The most distinctive residue of this site is a serine at the start of a helix, with a glycine-rich loop before it and leucines and valines after it. The target is an acyl carrier protein from Streptomyces, and the binder is a 93-residue minibinder.

Target sequence: MSTQQTKSTAEGTEAAHLDQVLAIVRAALGKPGLTPDDEVMDYGGTSLSVVLILSKLKNELGLGVDLRALDGSVTARSLVRASR

Starting binder: SRRLRRMARRIKRTYRRAMRRRGEEEHPELSVEELERRLDGMLERAERGEISEEEAMRKFQKVLDIVEYPDEHDLSEEVREFMFKDMRRQLSP

Folding the sequences together gives this model.
Amino acid sequence: MSTQQTKSTAEGTEAAHLDQVLAIVRAALGKPGLTPDDEVMDYGGTSLSVVLILSKLKNELGLGVDLRALDGSVTARSLVRASR
Amino acid sequence: SRRLRRMARRIKRTYRRAMRRRGEEEHPELSVEELERRLDGMLERAERGEISEEEAMRKFQKVLDIVEYPDEHDLSEEVREFMFKDMRRQLSP
């Protein structure tokens, strides 16, 4: 049973990442009602906000995000999808 | 408009200092001269009433935040490109 307890499945990790990423984005913008598909740049975000969010994603969650994959669409969901 | 001019001067000085410190004359998308030209254009638009002074100040504050972020420039080329693209967008008509 040790394999069940070590390293959650990739699907569970992805689901947990969305909730965790959304929380980070909400806190960075001060928008607790932000949805996973709301554009950061439309809710008070700037490129600096995005850079700081990426730093937190790397430091807190270990996620590296490919900004070029976002193509100007920055949402909690797109950040998760562009992460590795 | 005095506040706008003061902010524009601060952005110009900060960016000039950052570019001189790095020893770089060229950037892919935004030279010091081009930044200054765009700031002056925004000042002219605000003076003509084409944009509100409040909106111009918001845009200038966003640009100032970007140019005052030099100590975090251990950032990838992707991040630099993203930030410069946003800066250009803030200063577009």
């Amino acid at each position: 049973m040790s394999t069940q307890q070590t390293k959650s499945t990739a699907e569970g990790t992805e689901a947990a990442h969305l909730d965790q990423v959304l929380a980070i984005v909400r806190a960075a913008l001060g928008k607790p009602g932000l949805t996973p598909d709301d554009e950061v740049m439309d809710y008070g975000g700037t490129s600096l906000s995005v850079v700081l969010i990426l730093s937190k994603l790397k430091n807190e969650l270990g996620l590296g995000v490919d900004l070029r994959a976002l193509d100007g669409s920055v949402t909690a969901r797109s950040l998760v999808r562009a992460s590795r | 408009s005095r506040r706008l001019r003061r902010m524009a001067r601060r952005i110009k000085r900060t960016y000039r200092r950052a570019m001189r410190r790095r020893g770089e004359e060229e950037h892919p998308e935004l030279s010091v001269e081009e930044l200054e030209r765009r700031l002056d254009g925004m000042l002219e638009r605000a003076e003509r009433g084409e944009i509100s002074e409040e909106e111009a100040m918001r845009k200038f504050q966003k640009v100032l935040d970007i140019v005052e972020y030099p100590d975090e420039h251990d950032l990838s080329e992707e991040v630099r490109e993203f930030m410069f693209k946003d800066m250009r967008r803030q200063l577009s008509p």

Nothing here is measured: the structures are computed, and the effect of each substitution is inferred from how convincing the modelled interface looks. Substitutions are always in the binder, which starts without a reliable predicted position on the target.

## Round 1: L75P/E78K

Leu75 sits in a binder loop and Glu78 in helix 4, neither with contacts that can be assigned yet. Predicted binding strength for L75P/E78K seems lower than for the starting design. The variant also fails to settle on the target, so no contacts explain the drop.

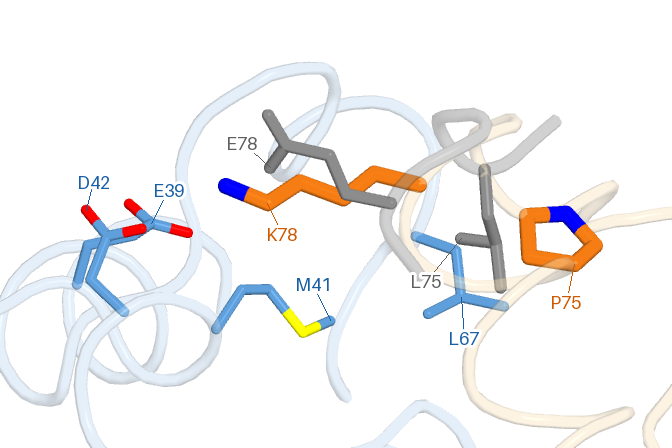
L75P/E78K near target Glu39, Met41, Asp42 and Leu67, with the old binder laid onto the new pose; old side chains are gray, new ones orange and target residues blue. Each close-up shows one of several predicted models, with close polar atoms joined by dashes; a bond that most other predictions lack is treated as absent in the text.

## Round 2: E81S

Glu81, also in helix 4, has no defined partner. There is reason to expect that E81S makes binding much stronger, and it is carried forward. The binder now has a defined position, although Ser81 itself makes no lasting contact. Removing a negative charge may ease repulsion near binder Glu78 and target Asp66, but that is a guess.

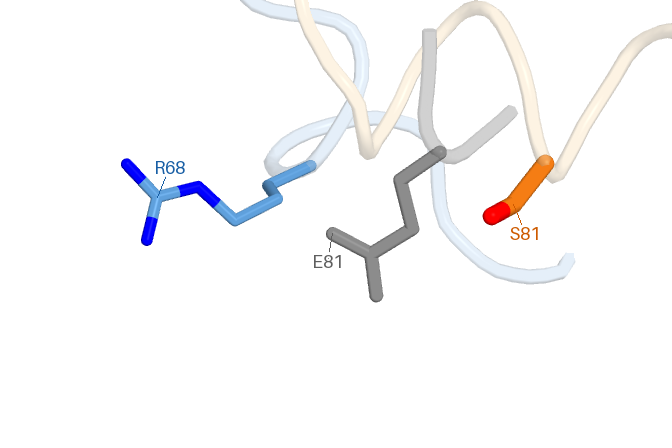
E81S beside target Arg68.

## Round 3: I66M

Binder Ile66, in helix 3, rests against target Thr46. The predicted verdict on I66M is that it strongly destabilizes binding. The model can no longer place the binder reliably. Methionine is just as much a hydrophobic residue, so the compact, branched shape of isoleucine may be what suits this spot.

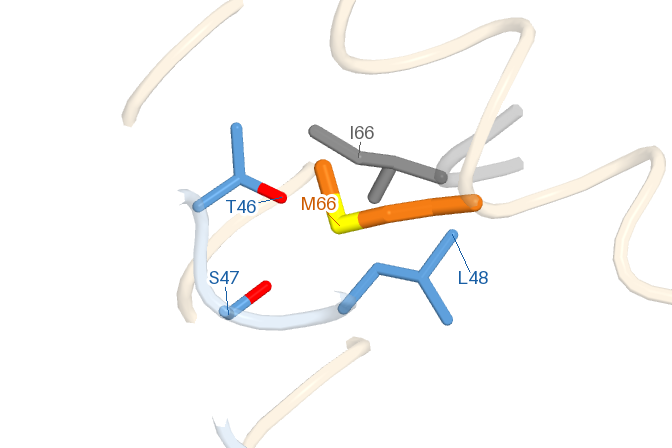
I66M with target Thr46, Ser47 and Leu48.

## Round 4: I66F/E78D

Besides Ile66 on target Thr46, this round changes Glu78, which lies against target Arg68 and forms a salt bridge with it, close to the like charge of target Asp66. Modelled binding for I66F/E78D comes out far weaker than for the best design so far. No dependable arrangement remains. The ring may be too bulky, or aspartate too short for the bridge; the pair cannot separate these.

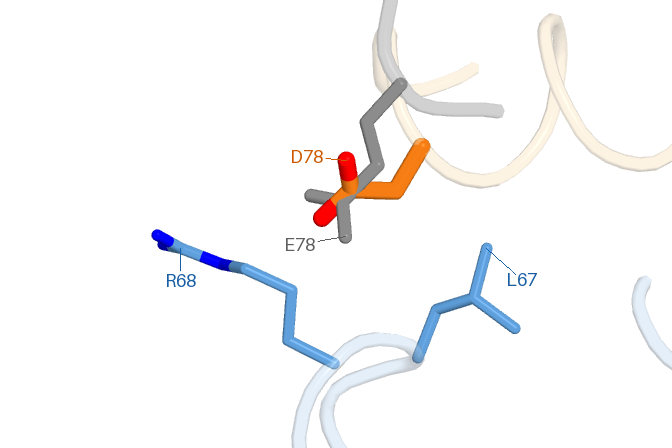
E78D near target Leu67 and Arg68, overlaid on the earlier pose.

## Round 5: E78A/F82A

Glu78 pairs with target Arg68, while Phe82, a turn further along helix 4, nestles against target Ser47, Val50 and Leu67. Expect E78A/F82A to weaken binding greatly. The docking becomes uncertain, plausibly because the alanines remove both a charge pair and a large hydrophobic surface.

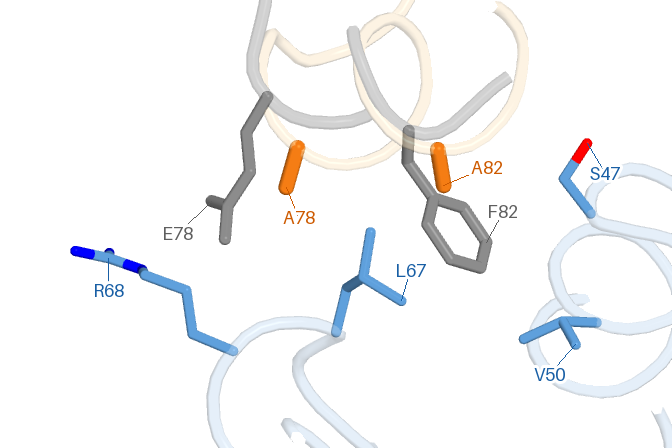
E78A/F82A with target Ser47, Val50, Leu67 and Arg68, overlaid on the earlier pose.

## Round 6: E78I

Here the only change is to Glu78, the partner of target Arg68. The computed verdict is a large loss of binding. With no reliable complex left, this isolates position 78 as important. Isoleucine removes any repulsion from target Asp66, but losing the salt bridge apparently costs much more.

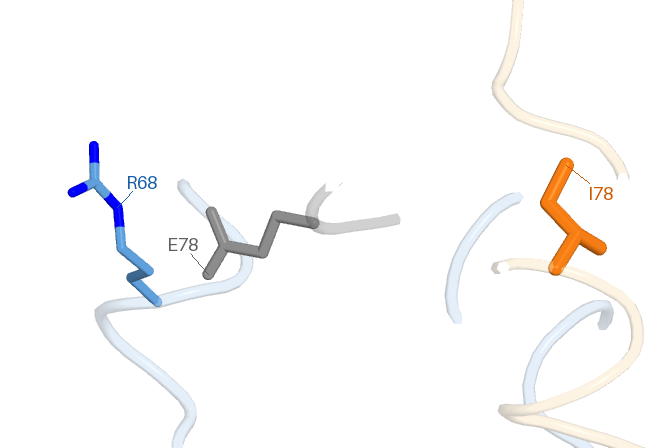
E78I beside target Arg68, overlaid on the earlier pose.

## Round 7: E78L/Q90H

Glu78 holds the bridge to target Arg68, and Gln90, late in helix 4, just grazes target Thr46. Predicted binding for E78L/Q90H falls far below the best design so far. The binder's position is again unresolved. The missing carboxylate could account for this, leaving the histidine's effect unknown.

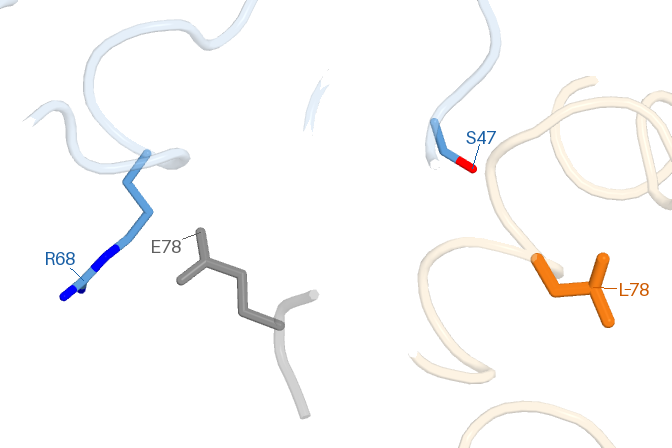
E78L with target Ser47 and Arg68, overlaid on the earlier pose.

## Round 8: K62E/D65S

In helix 3, Lys62 leans on target Thr46 and Asp65 brushes target Leu48. There is reason to expect much weaker binding from K62E/D65S. The variant finds no clear seat on the target. Lysine's long hydrocarbon stem may cover the threonine better than glutamate can, but either substitution could be responsible.

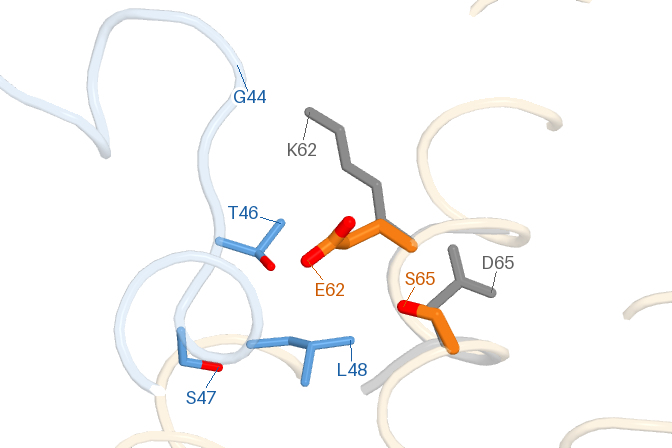
K62E/D65S with target Gly44, Thr46, Ser47 and Leu48, overlaid on the earlier pose.

## Round 9: E78R/F82I

This pair replaces the Glu78 that meets target Arg68 and the Phe82 that covers target Ser47, Val50 and Leu67. The prediction for E78R/F82I is strongly destabilizing. No trustworthy contacts emerge. Arginine would face another positive charge, and isoleucine would fill less space than the ring, so both may contribute.

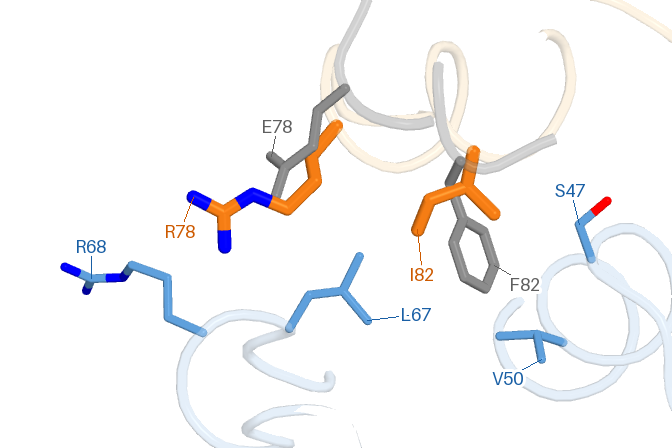
E78R/F82I with target Ser47, Val50, Leu67 and Arg68.

## Round 10: E78Y

Tyrosine takes the place of Glu78 opposite target Arg68. Modelled binding strength seems far lower than for the best design so far. The model loses track of where the binder belongs. An aromatic ring can stack against arginine, but here that does not appear to replace a negative charge.

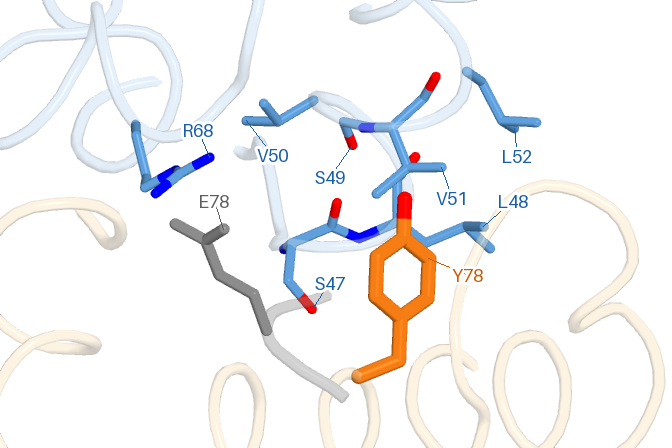
E78Y with target Arg68 and the stretch from Ser47 to Leu52, overlaid on the earlier pose.

## Round 11: P28A

Pro28 lies in a binder loop and has no regular contact with the target. P28A is expected to make binding weaker. Ala28 stays out of the interface too, so contacts offer no explanation. Proline may stiffen the loop in a way that helps the fold.

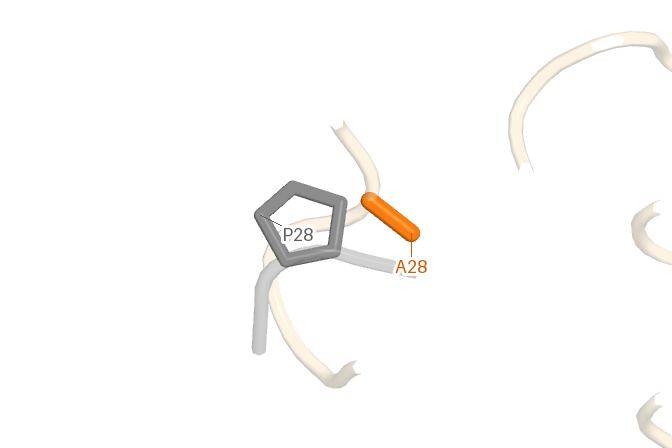
P28A, with no target residue close enough to draw.

## Round 12: V79T/Q90I

In helix 4, Val79 sits against target Leu67 and Gln90 lightly touches target Thr46. The predicted verdict on V79T/Q90I is strongly stabilizing, and both substitutions are kept.

Thr79 and Ile90 make the same contacts as their predecessors; the differences are elsewhere. Binder Asp86 now presses against target Thr46, and Glu78 is no longer close to target Asp66. A small shift of the helix may improve the fit while relieving repulsion, though neither substitution can be credited alone.

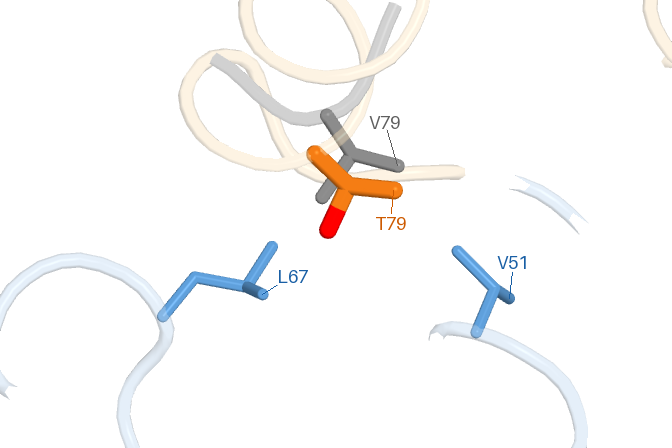
V79T with target Val51 and Leu67.

## Round 13: E78I

E78I returns on the updated binder, where Glu78 still bridges to target Arg68. Predicted binding is far below that of the best design so far. The placement dissolves as in round 6, suggesting that the improved interface still depends on this charge pair.

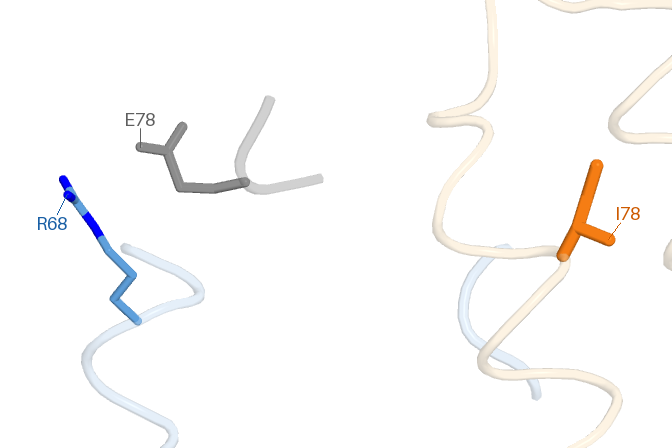
E78I beside target Arg68, overlaid on the earlier pose.

## Round 14: E78I/S81E

Glu78, paired with target Arg68, becomes isoleucine, while Ser81, which has no consistent partner, reverts to glutamate. Expect E78I/S81E to bind much more weakly. The complex stays ill-defined, so a carboxylate one turn away apparently cannot stand in for Glu78.

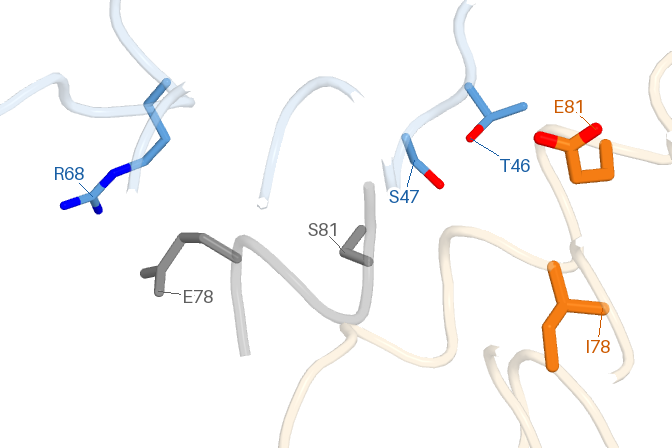
E78I/S81E with target Thr46, Ser47 and Arg68, overlaid on the earlier pose.

## Round 15: T14I

Thr14 is in binder helix 1, away from the target. The computed verdict on T14I is roughly neutral, and it is not kept. Ile14 makes no steady contact either, which fits the lack of effect.

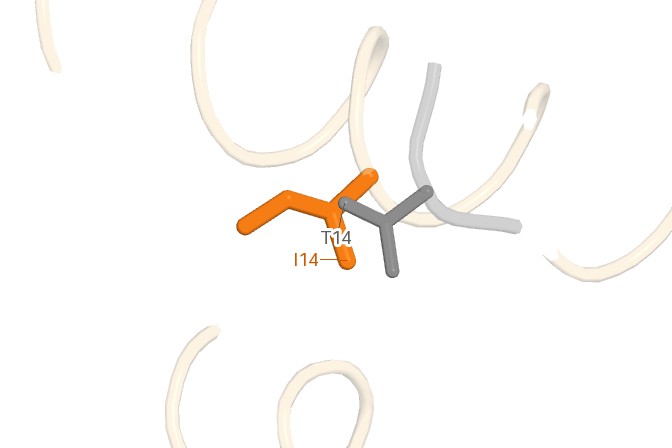
T14I, with no target residue in range.

## Round 16: T14I/P70M

Neither Thr14 nor Pro70, in helix 3, keeps a contact with the target. Predicted binding strength for T14I/P70M is higher than for the best design so far, and both are carried forward. Neither new side chain engages the target. Since T14I alone is neutral, the gain probably comes from P70M, alone or with Ile14. Removing a helical proline may steady neighbouring binder Tyr69, though the contacts do not show this.

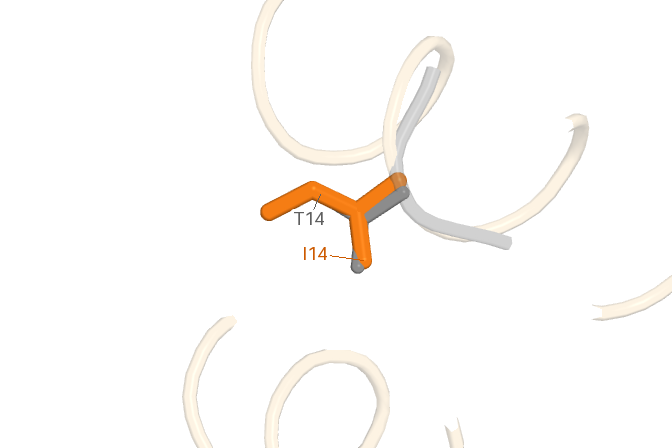
T14I, again too distant for any target residue to appear.

## Round 17: D65E

Asp65 in helix 3 only skims target Leu48. There is reason to expect that D65E makes binding neither stronger nor weaker, so Asp65 stays. Glu65 skims the same leucine, and the extra methylene seems to add little at this edge.

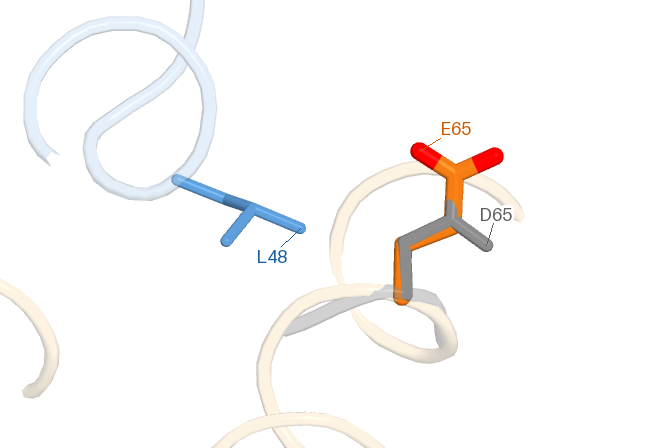
D65E beside target Leu48.

## What the target wants

The best design overall comes from round 16 and carries T14I/P70M/V79T/E81S/Q90I. It is predicted to bind far better than the start, with a well-defined interface.

Final binder: SRRLRRMARRIKRIYRRAMRRRGEEEHPELSVEELERRLDGMLERAERGEISEEEAMRKFQKVLDIVEYMDEHDLSEETRSFMFKDMRRILSP

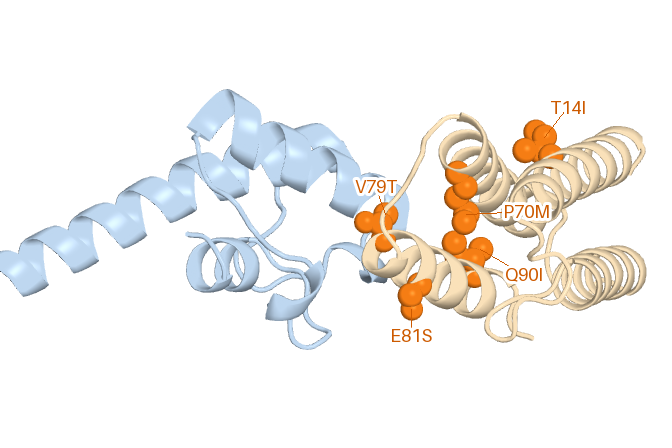
The final complex, with the target pale blue, the binder pale orange and side chains changed from the start as orange spheres.

The predictions most clearly favor glutamate at binder position 78, in a salt bridge with target Arg68. Isoleucine or tyrosine there is enough to lose the predicted complex, and every paired substitution involving this position also fares worse.

They also favor large hydrophobic side chains over the target's nonpolar patch. Binder Phe82 covers target Met41, Ser47, Val50 and Leu67; Met83 meets Leu48 and Val51; and Tyr69 lies on Leu48, Val51 and Leu52. This rests mainly on modelled contacts, since Phe82 is never changed alone and the other two are never changed.

At the target's serine, binder Asp86 supplies a polar partner, hydrogen bonding to both the side chain and backbone of Ser47 while lying against Thr46. The long side chain of binder Lys62 also rests on that threonine.

Around this core, the predictions favor Ser81, Thr79 with Ile90, and Met70 with Ile14, probably for indirect reasons. They argue against removing or reversing the charge at 78, swapping Ile66 for methionine, making K62E/D65S together, or replacing the loop's Pro28 with alanine.